Scientist: Which surface of the target does this nanobody cover?

Colleague: A patch of loops and short stretches of strand on a Deinococcus minor tail protein, mixing aromatic and acidic side chains. All structures and binding outcomes here are predictions, with no measured affinities behind them.

Scientist: We number each chain sequentially, without an antibody scheme.

The target is: MAYEVSFQPSYDQFVLYDPHAPPNPEEAPLWDSPAEQNGLLSIRNTQLAVSCWDERDWTVTLFVGIEVFPGPPSPPLGEWPFHVEAALTVASGVLAVGDIMLMETPALCVPVPSGRVRLRIAGQPNPESGQRYVIQVWPES

The starting binder, our first baseline, is: QVQLVESGGALVQPGGSLRLSCAASGFISSAISLRWYRQAPGKEREWVAGMKVAFNLISYEDSVKGRFTISRDDARNTVYLQMNSLKPEDTAVYYCNVRKAGDYWGQGTQVTVSS

This is the structural model for those sequences.
């Protein structure tokens, strides 16, 4: 199953999250802990933010594709300067893609297996027309 | 919740050098980007230099390239702007910016280049 969306992100990032997860006040806010990816990725239990590959241009359209698999797929073909793996708890069975400023109104909601999922996030910058990310999702087990 | 405090602004003669510092209350190593802006009287704030923290990708506004250098010290949570070969047109209030979940700004530090 493949899903696609485009939007203009705020603050050079986009978020993958369970839109129905309760807030966790004991977790540090995104980007407010020692970096694991040195400004590339910020991960919490039910949400993560991805730094977009953008310099200082005007608002850039972000293109995001998500595909859900029953188990670990082969990596996407081609050259992907951005390539990371992460895990999230998506207890609701809904994985959202959204803007950091508008997480209450996700740009895309994707049905996923309820529980812990693995994500492979591959990004390909396009300085003329925006940036493209492909995300592969499968249950962690 | 990140607080930023710039320092190092001064009055200098043309051709002089200054180093600006921006002390952060939070981690800069986890930020998306670190930036310097400036604003001359009666003008709009303009971007001067920036660093994408991922891969240490550094860029400069054309008029400062080769004269200004952005750098950082993660252990001190501090961003620097080394300014060499200063010109009267560099006179401005210089602002530090840190981009995380949103933008954080300092109060600015005055740089005056006068003969």
């Amino acid at each position: 199953m493949a899903y696609e969306v485009s939007f203009q992100p705020s603050y050079d990032q986009f978020v993958l999250y369970d839109p129905h997860a309760p807030p966790n006040p004991e977790e540090a806010p995104l980007w407010d802990s020692p970096a694991e990816q040195n400004g590339l990725l910020s991960i919490r239990n039910t949400q993560l933010a991805v730094s977009c590959w953008d310099e200082r241009d005007w608002t850039v359209t972000l293109f995001v594709g998500i595909e859900v698999f029953p188990g670990p797929p082969s990596p996407p073909l081609g050259e992907w300067p951005f390539h990371v793996e992460a895990a999230l708890t998506v207890a609701s069975g809904v994985l959202a893609v959204g803007d950091i400023m508008l997480m209450e109104t996700p740009a895309l909601c994707v049905p996923v297996p309820s529980g812990r999922v693995r994500l492979r996030i591959a990004g390909q910058p396009n300085p003329e027309s925006g940036q493209r990310y492909v995300i592969q999702v499968w249950p962690e087990s | 919740q990140v607080q930023l405090v710039e320092s190092g602004g001064a009055l200098v003669q043309p051709g002089g050098s200054l180093r600006l510092s921006c002390a952060a209350s939070g981690f800069i190593s986890s930020a998306i980007s670190l930036r310097w802006y400036r604003q001359a009287p009666g003008k709009e704030r303009e971007w001067v230099a920036g660093m994408k923290v991922a891969f240490n990708l550094i860029s400069y506004e054309d008029s400062v390239k080769g004269r200004f250098t952005i750098s950082r010290d993660d252990a001190r949570n501090t961003v620097y702007l080394q300014m060499n070969s200063l010109k009267p047109e560099d006179t401005a209030v210089y602002y530090c910016n840190v981009r995380k979940a949103g933008d954080y700004w300092g109060q600015g530090t005055q740089v005056t280049v006068s003969s």

Binder Phe27 in CDR1 rests on target Ser33 and Pro34, and Asp103 in CDR3 on target Tyr11. How does F27M+D103Y change affinity?

Colleague: It probably lowers it sharply. No reliable pose emerges, so neither replacement can be singled out.

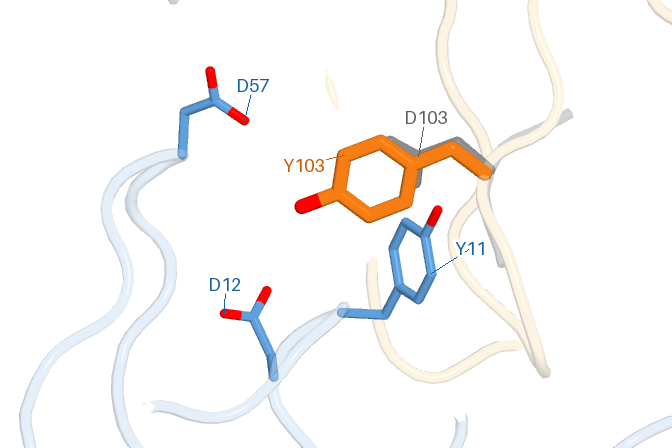
D103Y near target Tyr11, Asp12 and Asp57, with the old side chain gray, the new orange and target residues blue. In every panel, a dashed line is a polar contact in that particular model; the text counts only contacts that most of the models share.

Scientist: In CDR1, Ser29 and Ala31 graze target Gly39, while Arg35 forms a salt bridge with target Asp12. Would you expect S29H+A31N+R35N to help engagement?

Colleague: No, it should hinder it badly. The binder's placement becomes uncertain. Neutral asparagine cannot form that salt bridge, which may contribute.

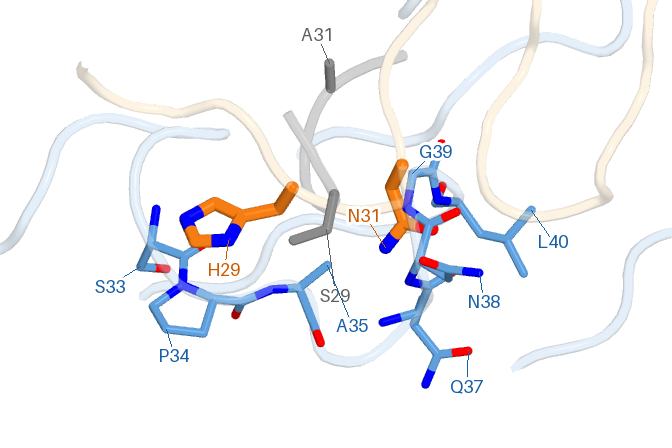
A31N and S29H overlaid on the earlier pose, near target Asn38 and Gly39.

Scientist: Ile58 in CDR2 has no lasting contact, and Ala101 in CDR3 brushes target Leu30, Trp31 and Ile100. How would you describe the impact of I58T+A101Y on binding?

Colleague: Strongly negative, most likely. With no dependable pose, crowding by the rigid tyrosine ring is only a guess.

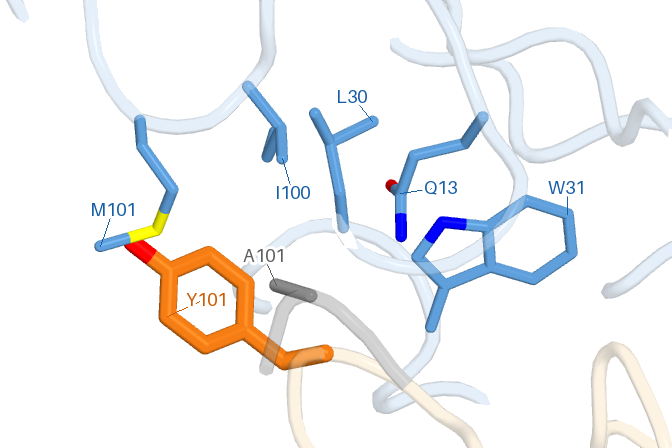
A101Y near target Leu30, Trp31 and Ile100.

Scientist: Binder Ser30 hydrogen-bonds to the target's Trp31 backbone, Ile32 touches target Asp12, Gln13 and Trp31, and Lys52 in CDR2 pairs with target Asp12. What does S30A+I32V+K52R do to affinity?

Colleague: It probably raises it, making this the baseline. Ala30 sits against target Ser33 and Pro34, and Val32 adds target Ser51. Arg52 hydrogen-bonds to target Ser51 and the Cys52 backbone and lies against Trp53. Arginine's broad, donor-rich tip may suit that site, though the three replacements share the credit.

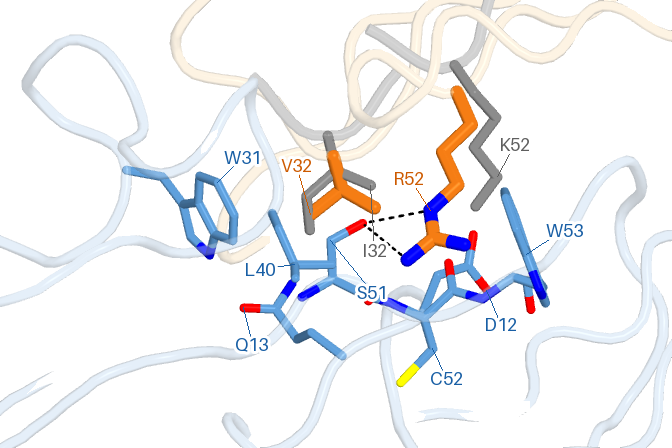
K52R and I32V near target Trp31, Ser51, Cys52 and Trp53.

Scientist: Beside binder Arg52, Val53 skims target Asn38 and Gly39. Should A30L+R52S+V53N, which also changes that new alanine, help engagement?

Colleague: No, it should hinder it greatly. The binder shifts, Leu30 finds no stable partner, and Ser52 keeps only target Trp53. Serine is presumably too short to supply arginine's hydrogen bonds.

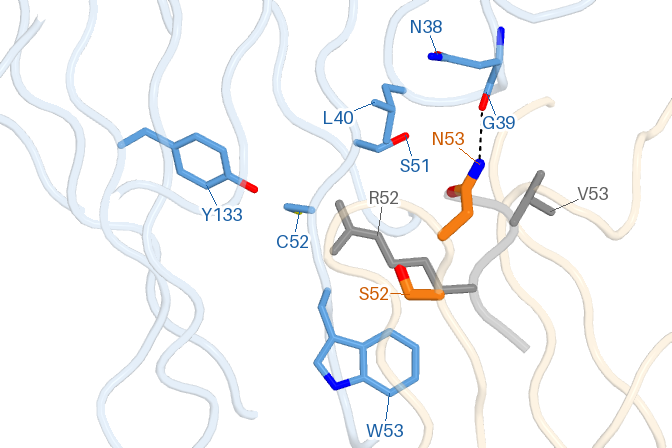
R52S and V53N near target Asn38, Ser51, Cys52 and Trp53.

Scientist: Binder Ala30 meets target Ser33 and Pro34, Ala31 grazes target Trp31, and Lys100 hydrogen-bonds to target Gln13 and Trp31. What impact does A30L+A31F+K100L have?

Colleague: Very negative, most likely. The pose moves, neither new CDR1 residue holds a contact, and Leu100 touches target Trp31 without those bonds. Added bulk may displace CDR1.

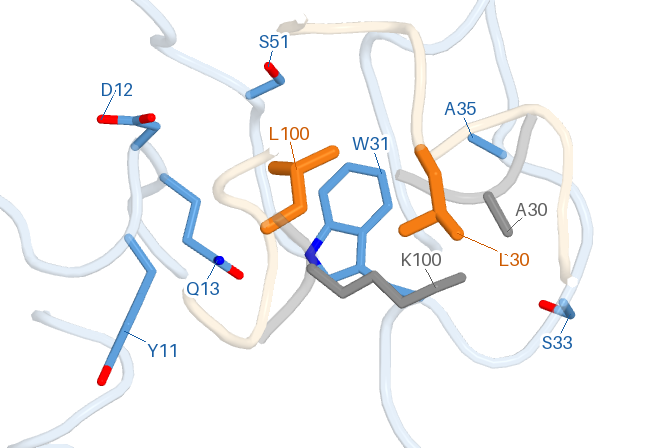
K100L and A30L near target Gln13, Trp31 and Ser33.

Scientist: Binder Lys100 also leans on target Trp31, and Ala101 on target Ile100. How does K100S+A101R change affinity?

Colleague: It probably raises it, and both replacements join the baseline. Ser100 keeps the backbone bond to target Gln13. Arg101 lies along target Pro29, Leu30 and Trp31, bonds to the Leu30 backbone and forms a salt bridge with Asp32. A long chain with a positive tip plausibly suits this greasy stretch ending in an acid.

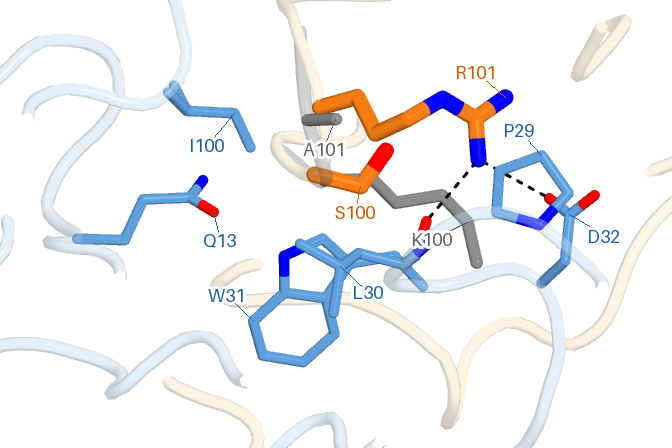
A101R and K100S near target Pro29, Leu30, Trp31 and Asp32.

Scientist: Binder Phe27 touches target Pro34, Arg52 bonds to target Ser51 and Cys52, and Ser59 skims target Glu55. Would F27Y+R52E+S59Y help engagement?

Colleague: No, it should be a major hindrance, leaving no convincing pose. Glutamate cannot donate arginine's hydrogen bonds, and nearby target acids may repel it.

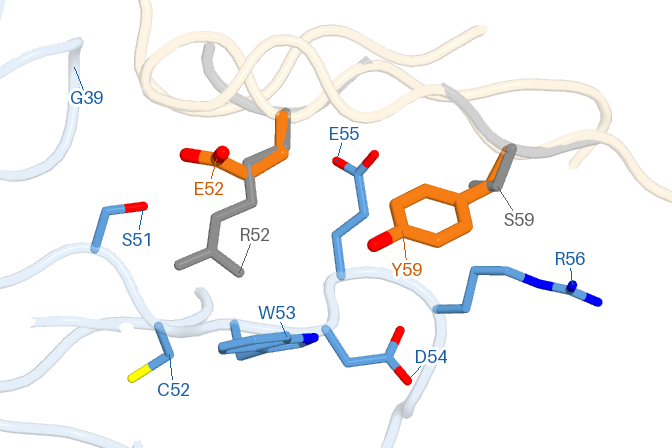
R52E and S59Y overlaid on the earlier pose, near target Ser51 through Glu55.

Scientist: In CDR2, Gly50 grazes target Glu55 and Ala54 fits against target Gly39 and Leu40, while CDR3's Arg101 pairs with target Asp32. What is the impact of G50Y+A54W+R101M?

Colleague: Heavily negative, most likely. The complex is poorly defined. Two large rings may not fit, and methionine lacks the charge for that pairing.

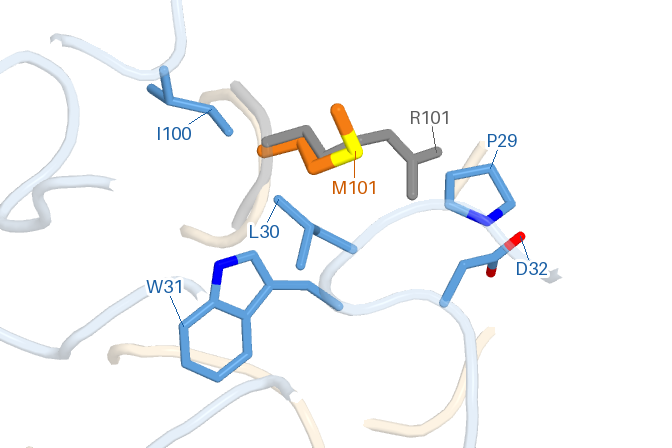
R101M near target Leu30, Trp31 and Asp32.

Scientist: Binder Arg35 now only brushes target Asp12 and Glu55, and Asp103 still meets target Tyr11. How does R35S+D103W affect affinity?

Colleague: It probably lowers it steeply. No trustworthy pose remains, and those modest contacts don't explain so large a drop.

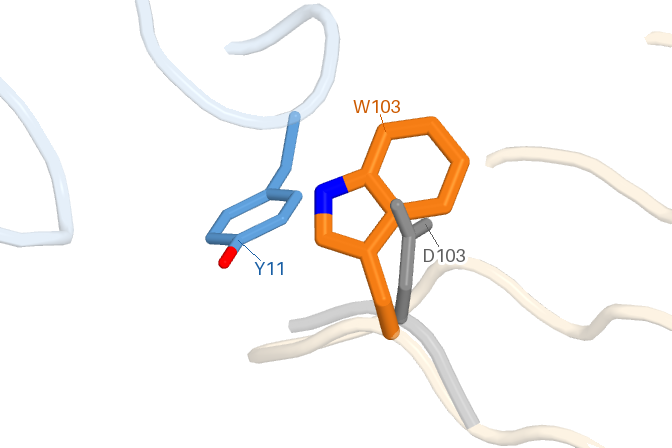
D103W overlaid on the earlier pose, beside target Tyr11.

Scientist: Leu57 in CDR2 skims target Trp53, while binder Ser100 and Arg101 hold target Gln13 and Pro29 through Asp32. Do you expect L57E+S100K+R101A to help?

Colleague: No, engagement should suffer greatly. Glu57 gains a hydrogen bond to target Trp53 and Lys100 regains one to target Trp31, but Ala101 hardly reaches anything. Losing arginine's packing and salt bridge seems the likeliest cause.

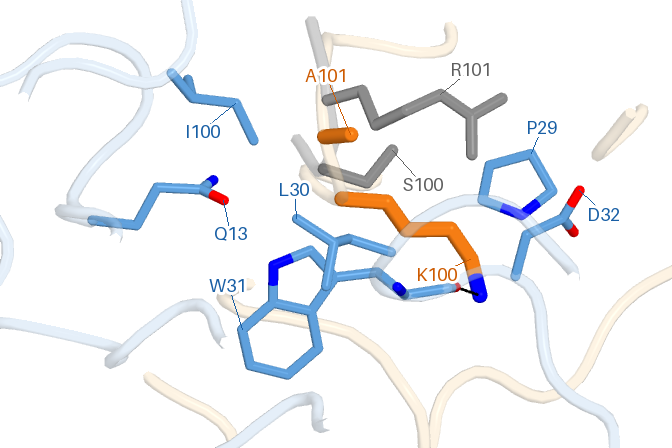
R101A and S100K near target Gln13, Trp31 and Asp32.

Scientist: Binder Ser29 and Phe55 make backbone bonds to target Ala35 and Asn38, respectively, and Ala31 grazes target Trp31. How would you describe S29R+A31G+F55A?

Colleague: Very negative for binding, most likely. Both backbone bonds disappear, and Ala55 loses the ring's packing on target Asn38. Side chains may help position the backbone for such bonds.

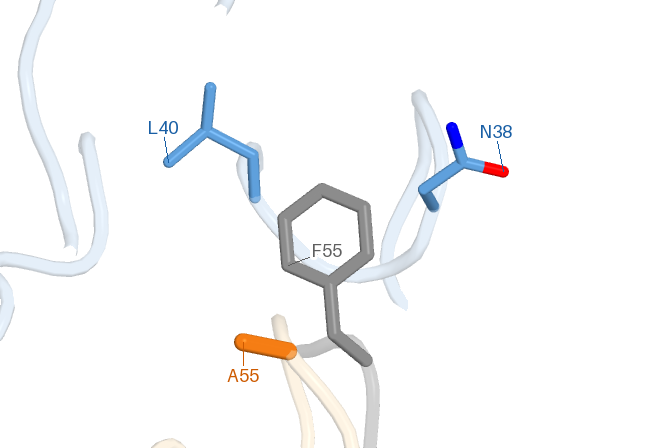
F55A near target Asn38 and Leu40.

Scientist: Binder Ala30 sits on target Trp31 and Ser33, and Arg52 bonds to target Ser51, Cys52 and Glu55. How does A30S+R52K change affinity?

Colleague: It probably lowers it, though less drastically. Ser30 gains hydrogen bonds to the target backbone, but Lys52 keeps only the Cys52 bond and Trp53 contact. Positive charge alone may not substitute for arginine's shape.

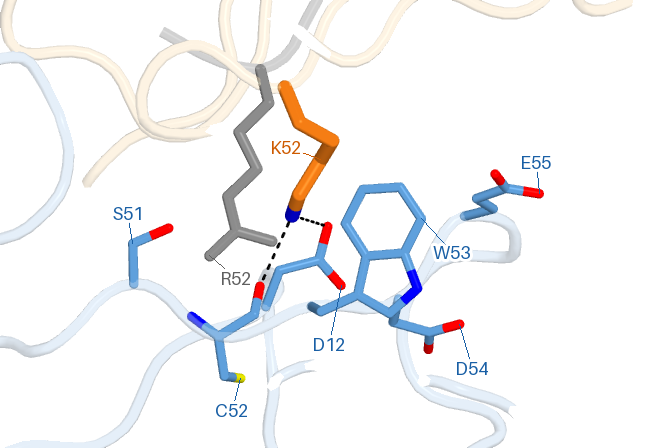
R52K near target Ser51, Cys52, Trp53 and Glu55.

Scientist: Take binder Ala30 again, plus Gly50 near target Glu55 and Arg101 along target Pro29 through Asp32. Would A30M+G50N+R101Y help engagement?

Colleague: No, it should hinder it severely, with no settled pose. Tyrosine cannot replace the salt bridge, and methionine may crowd CDR1.

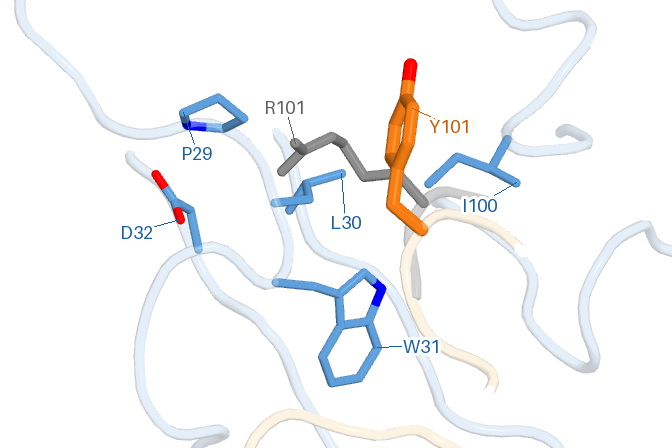
R101Y near target Pro29, Leu30, Trp31 and Asp32.

Scientist: Binder Ser29 bonds to target Ala35, Val32 nestles among target Asp12, Gln13, Trp31 and Ser51, and Gly102 skims target Tyr11. What impact does S29M+V32I+G102H have?

Colleague: Strongly negative, most likely. The binder repositions, Ile32 moves to target Tyr11, and the other two lose touch. Isoleucine fits the original site in the starting design, so it may not be the sole cause.

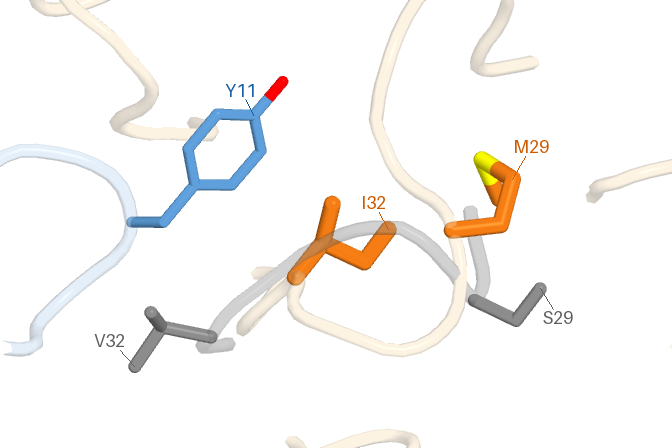
V32I and S29M near target Tyr11, with the old binder overlaid on the new pose.

Scientist: Binder Ser29 has its backbone bond to target Ala35, while Gly50 and Leu57 lightly touch target Glu55, and Leu57 also Trp53. What does S29N+G50N+L57E do to affinity?

Colleague: It probably raises it, so this becomes the baseline. Asn29 keeps the bond and adds packing on target Pro34, Glu57 hydrogen-bonds to target Trp53, and Asn50 makes only glancing contact. The added contacts may explain it. G50N and L57E each appear in a losing design too, which shows how a group's outcome can mislead about its members.

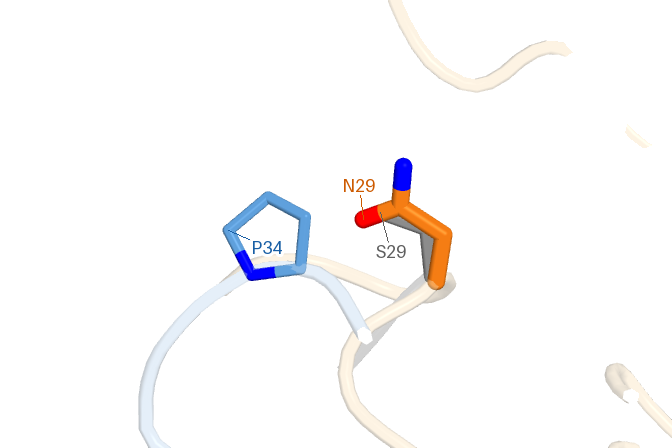
S29N beside target Pro34.

Scientist: Binder Asn29, Ala30 and Val32 cover target Pro34, Ser33 and Trp31, respectively. Would you expect N29E+A30I+V32L to help?

Colleague: No, it should hurt engagement considerably. No credible pose forms, perhaps because this closely fitted loop cannot accept the extra bulk.

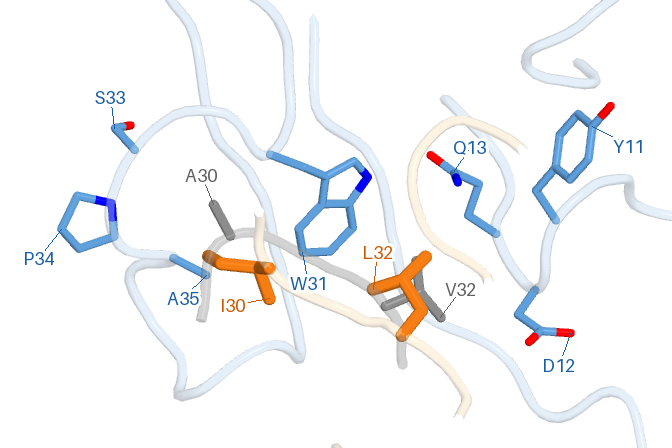
V32L and A30I near target Gln13, Trp31, Ser33 and Pro34.

Scientist: Binder Val32 touches target Asp12, Gln13 and Trp31, Arg52 holds target Ser51 through Trp53, and Arg99 in CDR3 pairs with target Asp12. How would you rate V32I+R52K+R99K?

Colleague: Very negative, most likely. Ile32 and Lys99 preserve their predecessors' contacts. Lys52 loses target Trp53 and the Ser51 backbone bond, and binder Glu57 also releases Trp53. That may contribute, but hardly explains the size of the drop.

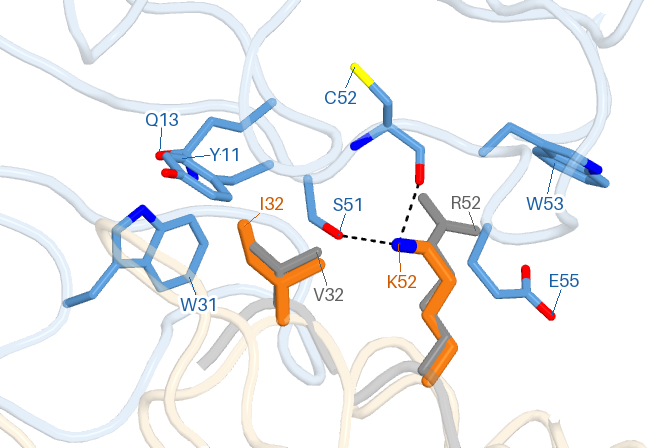
V32I and R52K near target Trp31, Ser51, Cys52 and Trp53.

Scientist: Which design comes out best overall?

Colleague: The one carrying S29N+S30A+I32V+G50N+K52R+L57E+K100S+A101R, predicted to bind far better than the start, with a confidently modelled interface.

Its sequence is: QVQLVESGGALVQPGGSLRLSCAASGFINAAVSLRWYRQAPGKEREWVANMRVAFNEISYEDSVKGRFTISRDDARNTVYLQMNSLKPEDTAVYYCNVRSRGDYWGQGTQVTVSS

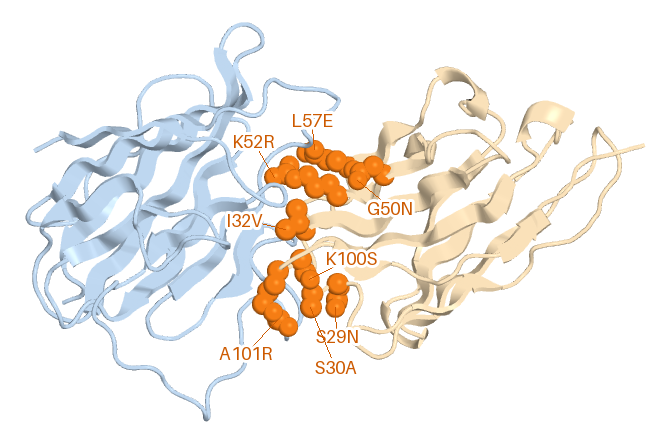
The final complex, with the target pale blue, the binder pale orange and side chains changed from the start as orange spheres.

Scientist: What does this target want from a binder?

Colleague: The predictions favor arginine at three binder positions: 52 for hydrogen bonds to target Ser51 and Cys52, 99 for target Tyr11 and Asp12, and 101 to span the target's Pro29 to Asp32. In CDR1 they favor compact Ala30 and Val32, with Phe27 and Asn29 against target Pro34. CDR2 does best with small Ala54 against target Gly39 and Leu40, aromatic Phe55 against target Asn38 and Phe82, and a hydrogen-bond acceptor, Glu57, at target Trp53. Binder Ser100 keeps a backbone bond to target Gln13, and Asp103 rests on target Tyr11.

They disfavor bulk at binder position 30, large rings at 103, and giving up arginine at 52 or 101, even for lysine at 52. Because every design changes several residues together, these preferences remain inferences.